Mutating a minibinder against a YkgJ family protein

The binder covers a mixed surface on a YkgJ family cysteine cluster protein from Archaeoglobaceae. The site takes in the target's N-terminal segment and nearby loops, strands and helices, where nonpolar side chains lie among charged ones.

Target sequence: MIPRENLIPWREIEKWMCVHCGYCCKEYDVPLSFEEEERLRIFGDVFVKGKLGVYLKKNETCVFRKNGRCAIYEIRPKACEKYPFFFREEGEREAEFEFQGKRFFVYVDKNCGGIGKGEEVERVIEKILRRILLVV

The binder has 67 residues, with two strands between two helices.

Starting sequence: NNEKKLSPEEREKLLKEMEEILKEVREEAKKEGVDIDFIFDKKNKFLELEGSKKAIKFLEKIRKRYQ

The two are predicted to dock like this:
Amino acid sequence: MIPRENLIPWREIEKWMCVHCGYCCKEYDVPLSFEEEERLRIFGDVFVKGKLGVYLKKNETCVFRKNGRCAIYEIRPKACEKYPFFFREEGEREAEFEFQGKRFFVYVDKNCGGIGKGEEVERVIEKILRRILLVV
Amino acid sequence: NNEKKLSPEEREKLLKEMEEILKEVREEAKKEGVDIDFIFDKKNKFLELEGSKKAIKFLEKIRKRYQ
């Protein structure tokens, strides 16, 4: 679950990059697709399974969080790749983001340690939309 | 089951079962006054959960029930 109290409109931040802060590894319940579960099962008992989905296993933090970083960073689940950004079909005007004629409402987890660093947030959001949420 | 590759038909059946369970869970949350949304990502085929921090205990109950 992502607490709604953490989410702010994307327009409230200017920049973002991953700095390996580990906040999402601890606090975000990472959902998996069927394909992601199949891909990751070679790592053994790394799941919490139920009728409402499959999630990464946590013991205080993500099972893959090792030595201050994600051991599977290059093959992260899509939910981790788009974190701290959350995309909705409805939302506040300040969260509105238009890309290729489609409208999204984009929110950011304000507790992510990468806020204020790296690339301009608009470019980051566009990259996520091209790669994970919208094929151009 | 999660230990083997699921056919497209098996995946669709699990998704439909999940949708039916979500109808019941949403009604229960409404009756208890719990602020939580269940957001299915149709493109990536996973379930996201968004809600107030007060919804954590409710979610723990639901996850145990449907394990």
């Amino acid at each position: 679950m992502i607490p709604r109290e953490n989410l702010i409109p994307w327009r409230e931040i200017e920049k973002w990059m991953c700095v390996h802060c580990g906040y999402c590894c601890k606090e975000y319940d990472v959902p998996l697709s069927f394909e992601e579960e199949e891909r990751l099962r070679i790592f053994g008992d790394v799941f919490v399974k139920g009728k409402l989905g499959v999630y990464l296993k946590k013991n205080e933090t993500c099972v893959f969080r090792k030595n201050g970083r994600c051991a599977i960073y290059e093959i992260r689940p899509k939910a981790c790749e788009k974190y701290p950004f959350f995309f909705r079909e409805e939302g506040e005007r300040e969260a509105e983001f238009e890309f290729q004629g489609k409208r999204f409402f984009v929110y950011v987890d304000k507790n992510c340690g990468g806020i204020g660093k790296g690339e301009e947030v608009e470019r980051v959001i566009e990259k996520i939309l091209r790669r994970i949420l919208l094929v151009v | 089951n999660n230990e083997k590759k699921l056919s497209p038909e098996e995946r669709e059946k699990l998704l439909k079962e999940m949708e039916e369970i979500l109808k019941e869970v949403r009604e229960e949350a409404k009756k208890e006054g719990v602020d939580i949304d269940f957001i299915f990502d149709k493109k990536n085929k996973f379930l996201e959960l968004e809600g107030s921090k007060k919804a954590i205990k409710f979610l723990e109950k639901i996850r145990k029930r449907y394990q």

Every structure and binding outcome here is computed rather than measured. Each design mutates the parent sequence, meaning the best binder so far.

1. Glutamate 48 to lysine gives weaker predicted binding than the parent sequence. On the binder's second strand, Glu48 forms salt bridges with target Lys82 and Arg88, hydrogen bonds to Tyr28 and rests against Phe86. Lysine keeps none of these contacts, probably because its positive charge is repelled by this basic patch. The mutation is dropped.

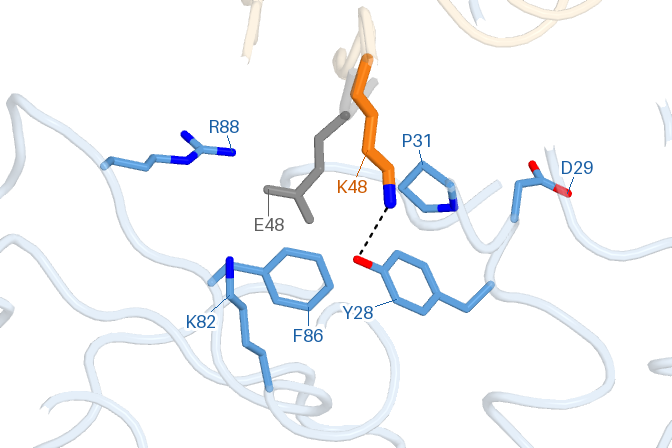
Glutamate 48 to lysine, with the old side chain gray, the new one orange, and target residues including Tyr28, Lys82 and Arg88 blue. Each close-up shows one of several predicted models, with close polar atoms joined by dashes; only those that persist from model to model count as bonds in the text.

2. Arginine 63 to glutamine is expected to raise affinity for the target. This second-helix position gives up its salt bridge with target Asp29, and glutamine finds no lasting partner. New contacts appear elsewhere, including binder Ile36 on target Met1 and binder Phe46 on target Leu32, so the benefit may be indirect. This design becomes the parent sequence.

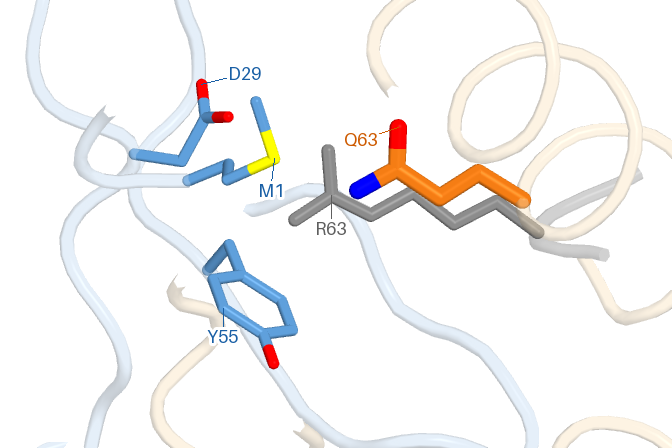
Arginine 63 to glutamine, with target Met1, Asp29 and Tyr55.

3. For lysine 4 to tyrosine with lysine 43 to tyrosine, the predicted result is a large loss of binding. In the parent's loops, the Lys4 backbone hydrogen bonds to target Arg41, and Lys43 to the backbone of target Ile132 and Leu133. The variant cannot be placed reliably on the target. Bulky rings may fit these loops poorly, and neither is kept.

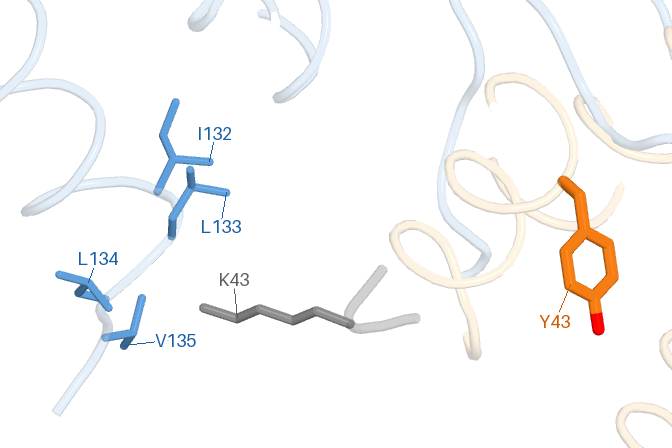
Lysine 43 to tyrosine, overlaid on the parent's pose, with target Ile132 and Leu133.

4. If serine 52 to methionine and lysine 53 to glutamine are tested together, they are predicted to come out far behind the parent sequence. Where the binder's second helix begins, both original residues hydrogen bond to target Glu5, and Lys53 also lies against target Pro3. No dependable binding mode remains. Added bulk or lost positive charge could be responsible, and both mutations are discarded.

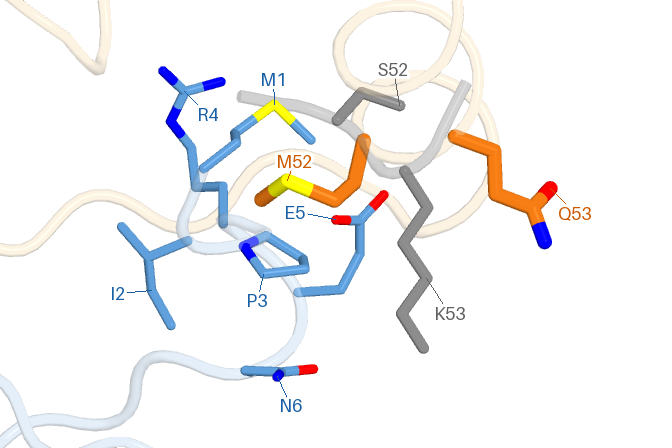
Serine 52 to methionine and lysine 53 to glutamine, overlaid on the parent's pose, with target Met1 through Asn6.

5. The modelled interface for leucine 22 to glutamine with aspartate 37 to asparagine is likely worse than the parent's. Leu22, in the first helix, provides nonpolar contact with target Leu52, while Asp37, on the first strand, forms a salt bridge with target Arg4. Glutamine loses the former and asparagine only grazes the arginine. Either loss could matter, and the parent stands.

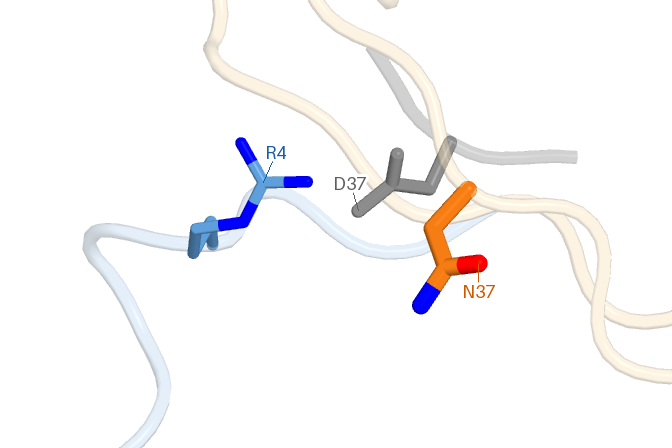
Aspartate 37 to asparagine, with target Arg4.

6. With isoleucine 21 to valine and lysine 53 to arginine, the modelled complex seems much more loosely bound. In the first helix, Ile21 reaches target Lys51 and Leu52, but the shorter valine reaches only Lys51. Binder Arg53 still meets target Pro3, but trades the Glu5 contacts for a hydrogen bond to Asn6. Binder Leu47 also loses target Leu52, so thinner packing there may contribute. Neither mutation is retained.

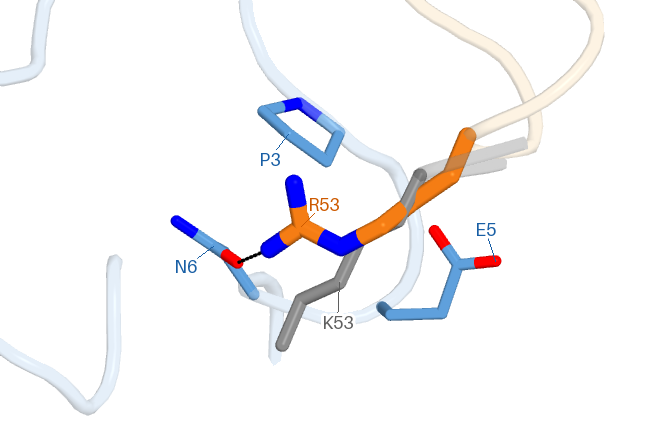
Lysine 53 to arginine, with target Pro3, Glu5 and Asn6.

7. Leucine 22 to serine with alanine 55 to phenylalanine gives far weaker predicted binding than the parent sequence, with no trustworthy placement. Serine removes a nonpolar side chain that meets target Leu52. Phenylalanine adds a large ring to the second helix, where alanine only brushes target Met1. Lost packing and crowding are both plausible, and the pair is set aside.

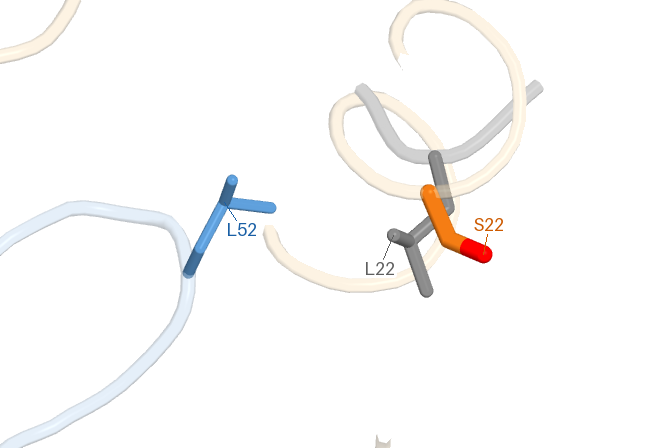
Leucine 22 to serine, overlaid on the parent's pose, with target Leu52.

8. Isoleucine 36 to alanine with lysine 45 to glycine is expected to raise affinity. These strand positions surrender their packing against target Met1 and Phe34, respectively. However, binder Asn44 gains a backbone-to-backbone hydrogen bond with target Phe34, and binder Gln67 meets target Val48. Smaller side chains may let the main chains approach more closely. Both mutations enter the parent sequence.

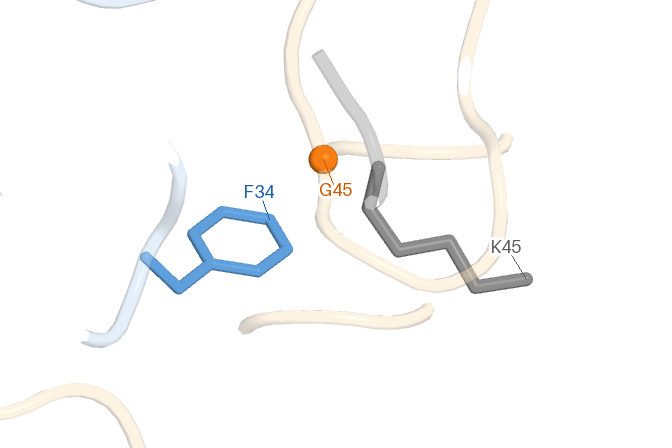
Lysine 45 to glycine, with target Phe34.

9. For lysine 5 to aspartate with tyrosine 66 to glutamine, the computed result is a large loss of binding. Binder Lys5, in the opening loop, lies against target Glu38, whereas aspartate only skims Glu35, perhaps repelled by these acids. In the second helix, Tyr66 covers target Lys51 and Leu52 and shares a backbone hydrogen bond with Lys51. Glutamine holds neither residue, and the binder shifts on the target. The parent is unchanged.

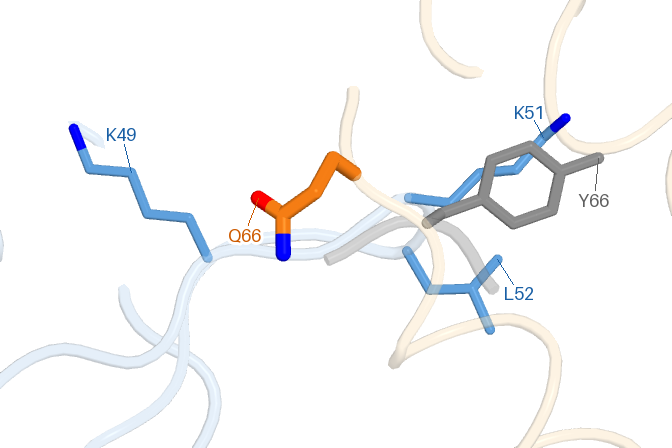
Tyrosine 66 to glutamine, with target Lys49, Lys51 and Leu52.

10. A design with lysine 5 to glutamine and serine 52 to leucine is predicted to fall far behind the parent sequence. Binder Lys5 contacts target Glu38, and binder Ser52 sits lightly against target Pro3, Arg4 and Glu5. The variant has no reliable bound arrangement and is dropped. As in design 4, bulk at position 52 is a suspect, but a second mutation again clouds the inference.

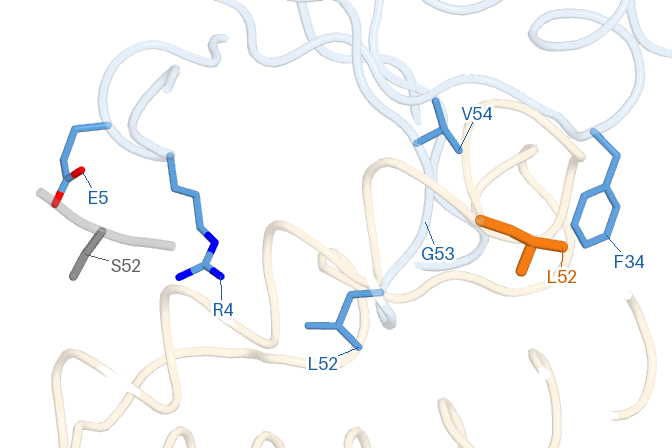
Serine 52 to leucine, overlaid on the parent's pose, with target residues including Arg4 and Glu5.

11. The modelled interface for glycine 51 to aspartate with tyrosine 66 to phenylalanine is likely much worse than the parent's. Binder Gly51 ends the second strand and pairs its backbone with that of target Arg4, possibly leaving no room for a side chain. Phenylalanine preserves the ring that meets target Lys51 and Leu52 in the parent, but lacks the hydroxyl. No convincing complex emerges, and neither mutation is kept.

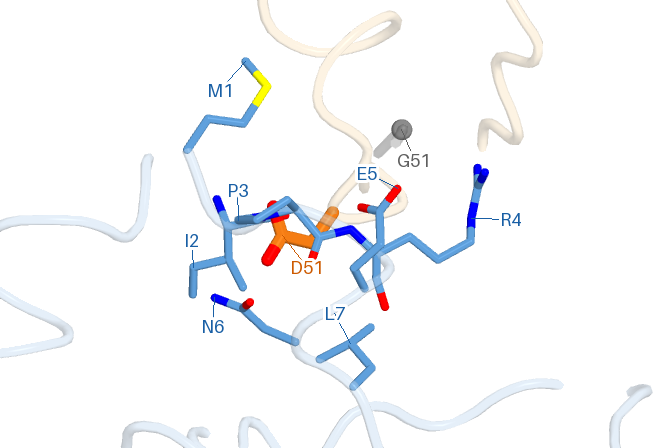
Glycine 51 to aspartate, overlaid on the parent's pose, with target Met1 through Leu7.

12. With isoleucine 39 to leucine and phenylalanine 46 to methionine, the modelled complex seems more tightly bound. Both strand positions keep their target partners: Arg88 for position 39, and Pro31, Leu32 and Ser33 for position 46. Binder Asn44 adds contact with target Ser33. The reshaped nonpolar side chains may fit more comfortably, though the contacts explain little. Both are carried forward.

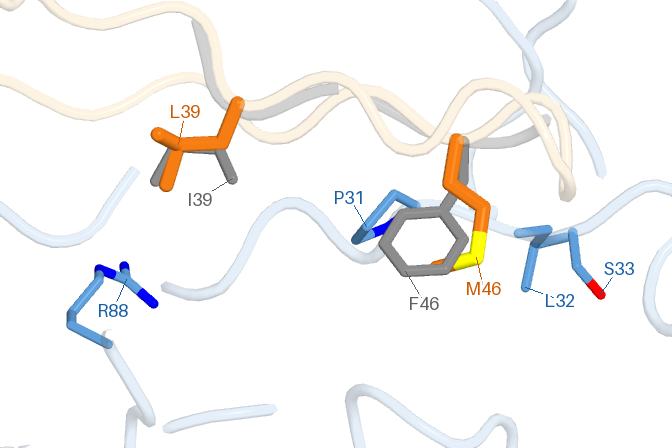
Isoleucine 39 to leucine and phenylalanine 46 to methionine, with target Pro31, Leu32, Ser33 and Arg88.

13. Leucine 49 to glycine gives weaker predicted binding than the parent sequence. Leucine presses against target Met1 from the second strand, while glycine scarcely reaches it. The mutation probably costs hydrophobic packing and may also loosen the strand. Leucine stays.

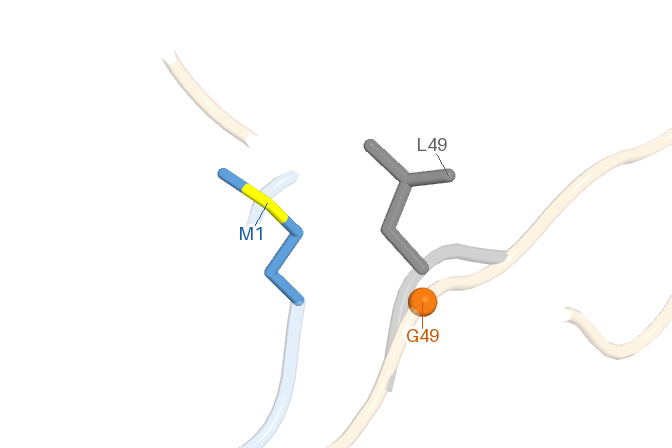
Leucine 49 to glycine, with target Met1.

14. Leucine 47 to lysine with glutamate 48 to aspartate is expected to lower affinity sharply. On the second strand, Leu47 contacts target Leu52 and hydrogen bonds through its backbone to Tyr55, while binder Glu48 bonds to target Tyr28. The variant cannot be positioned with confidence. Lysine may disrupt a nonpolar contact, or aspartate may fall short of the tyrosine. Both are rejected.

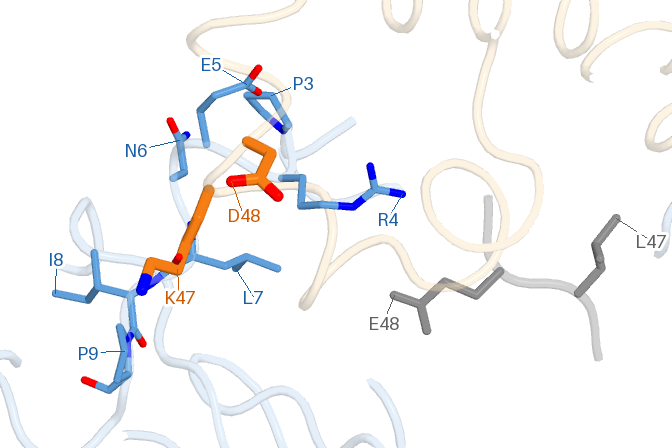
Leucine 47 to lysine and glutamate 48 to aspartate, overlaid on the parent's pose, with target Pro3 through Pro9.

15. For leucine 47 to lysine alone, the predicted result is again a large loss, with no reliable placement. This mutation therefore suffices to spoil the modelled complex, presumably by putting a charge where leucine meets target Leu52. The separate effect of aspartate at binder position 48 remains unknown. The parent stands.

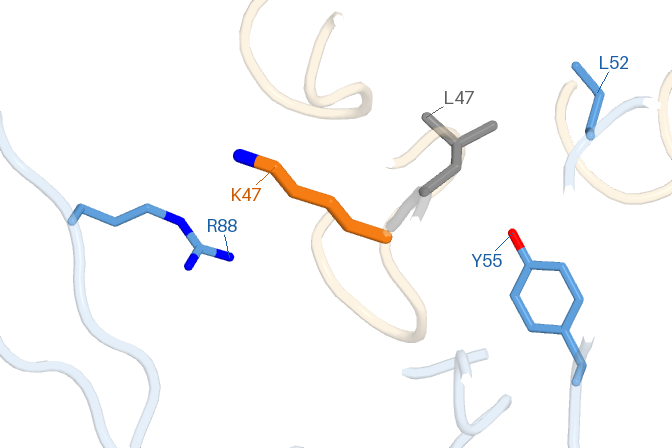
Leucine 47 to lysine, overlaid on the parent's pose, with target Leu52, Tyr55 and Arg88.

16. If leucine 39 to isoleucine and glutamate 50 to proline are tested together, they are expected to come out far behind the parent sequence. The restored isoleucine still contacts target Arg88, but proline loses the glutamate's salt bridges with target Arg4 and Arg88. Proline also tends to distort strands, making it the likelier cause, although it is not tried alone. Neither mutation is adopted.

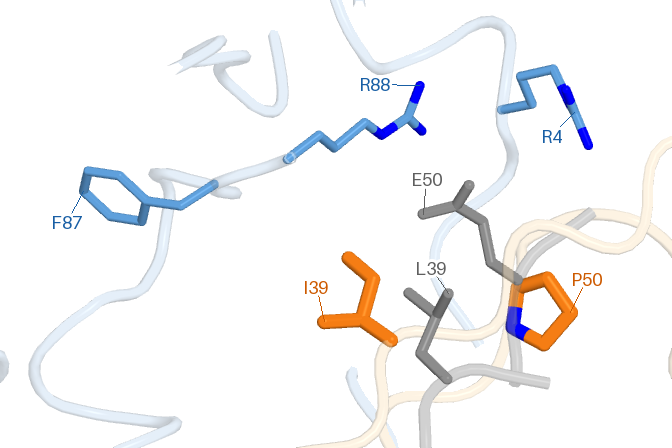
Leucine 39 to isoleucine and glutamate 50 to proline, with target Arg4, Phe87 and Arg88.

17. The modelled interface for glutamate 60 to serine is likely about equal to the parent's. Either side chain makes only glancing contact with target Met1 from the second helix, which suggests a peripheral position. The parent keeps glutamate.

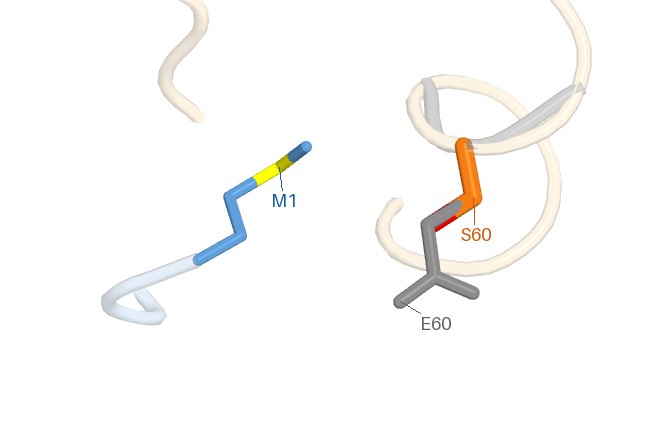
Glutamate 60 to serine, with target Met1.

18. With aspartate 37 to serine, the modelled complex seems about as tightly bound. A hydrogen bond to target Arg4 replaces the salt bridge and apparently compensates for it, so this first-strand position may not need a charge. The parent keeps aspartate.

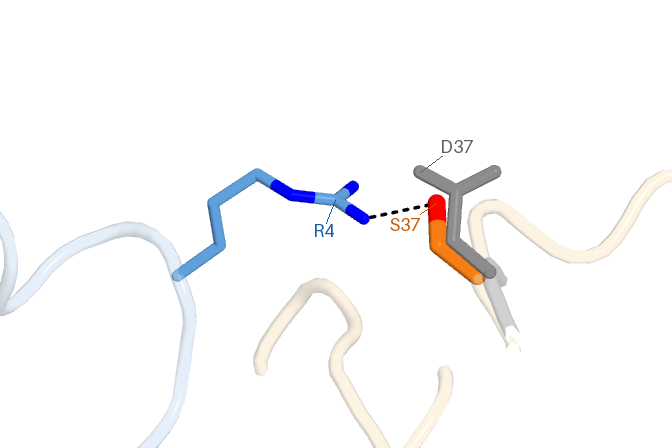
Aspartate 37 to serine, with target Arg4.

Design 12 is the best overall, with a confidently modelled interface and far better predicted binding than the start. It carries isoleucine 36 to alanine, isoleucine 39 to leucine, lysine 45 to glycine, phenylalanine 46 to methionine and arginine 63 to glutamine.

Final sequence: NNEKKLSPEEREKLLKEMEEILKEVREEAKKEGVDADFLFDKKNGMLELEGSKKAIKFLEKIQKRYQ

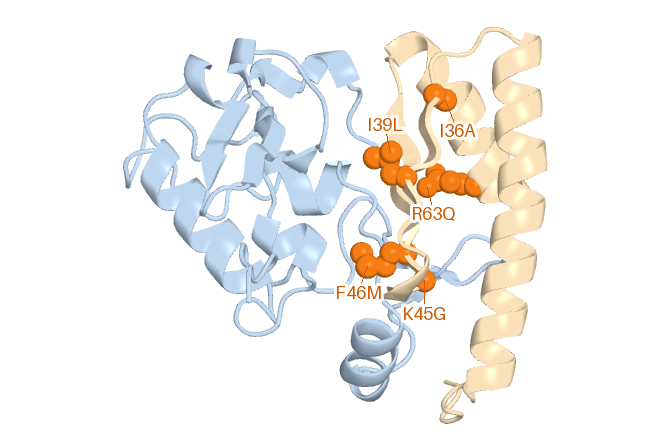
The final complex, with the target pale blue, the binder pale orange and side chains that differ from the start as orange spheres.

The predictions favor a binder whose second strand matches both the nonpolar and the basic parts of the target. Single mutations support leucine 47 against target Leu52, leucine 49 against target Met1, and glutamate over lysine at position 48, near target Tyr28. Paired mutations suggest, less firmly, an acid at binder position 50 for target Arg4 and Arg88, and substantial packing from binder Ile21 and Tyr66 around target Lys51 and Leu52. The predictions also favor small residues at binder positions 36 and 45 together, leucine 39 with methionine 46, and glutamine over arginine at 63, while positions 37 and 60 tolerate serine. They argue against lysine at 47 or 48 and glycine at 49 and, more tentatively, against proline at 50 or larger side chains at 51 and 52, where the binder runs close to the target's N-terminal segment.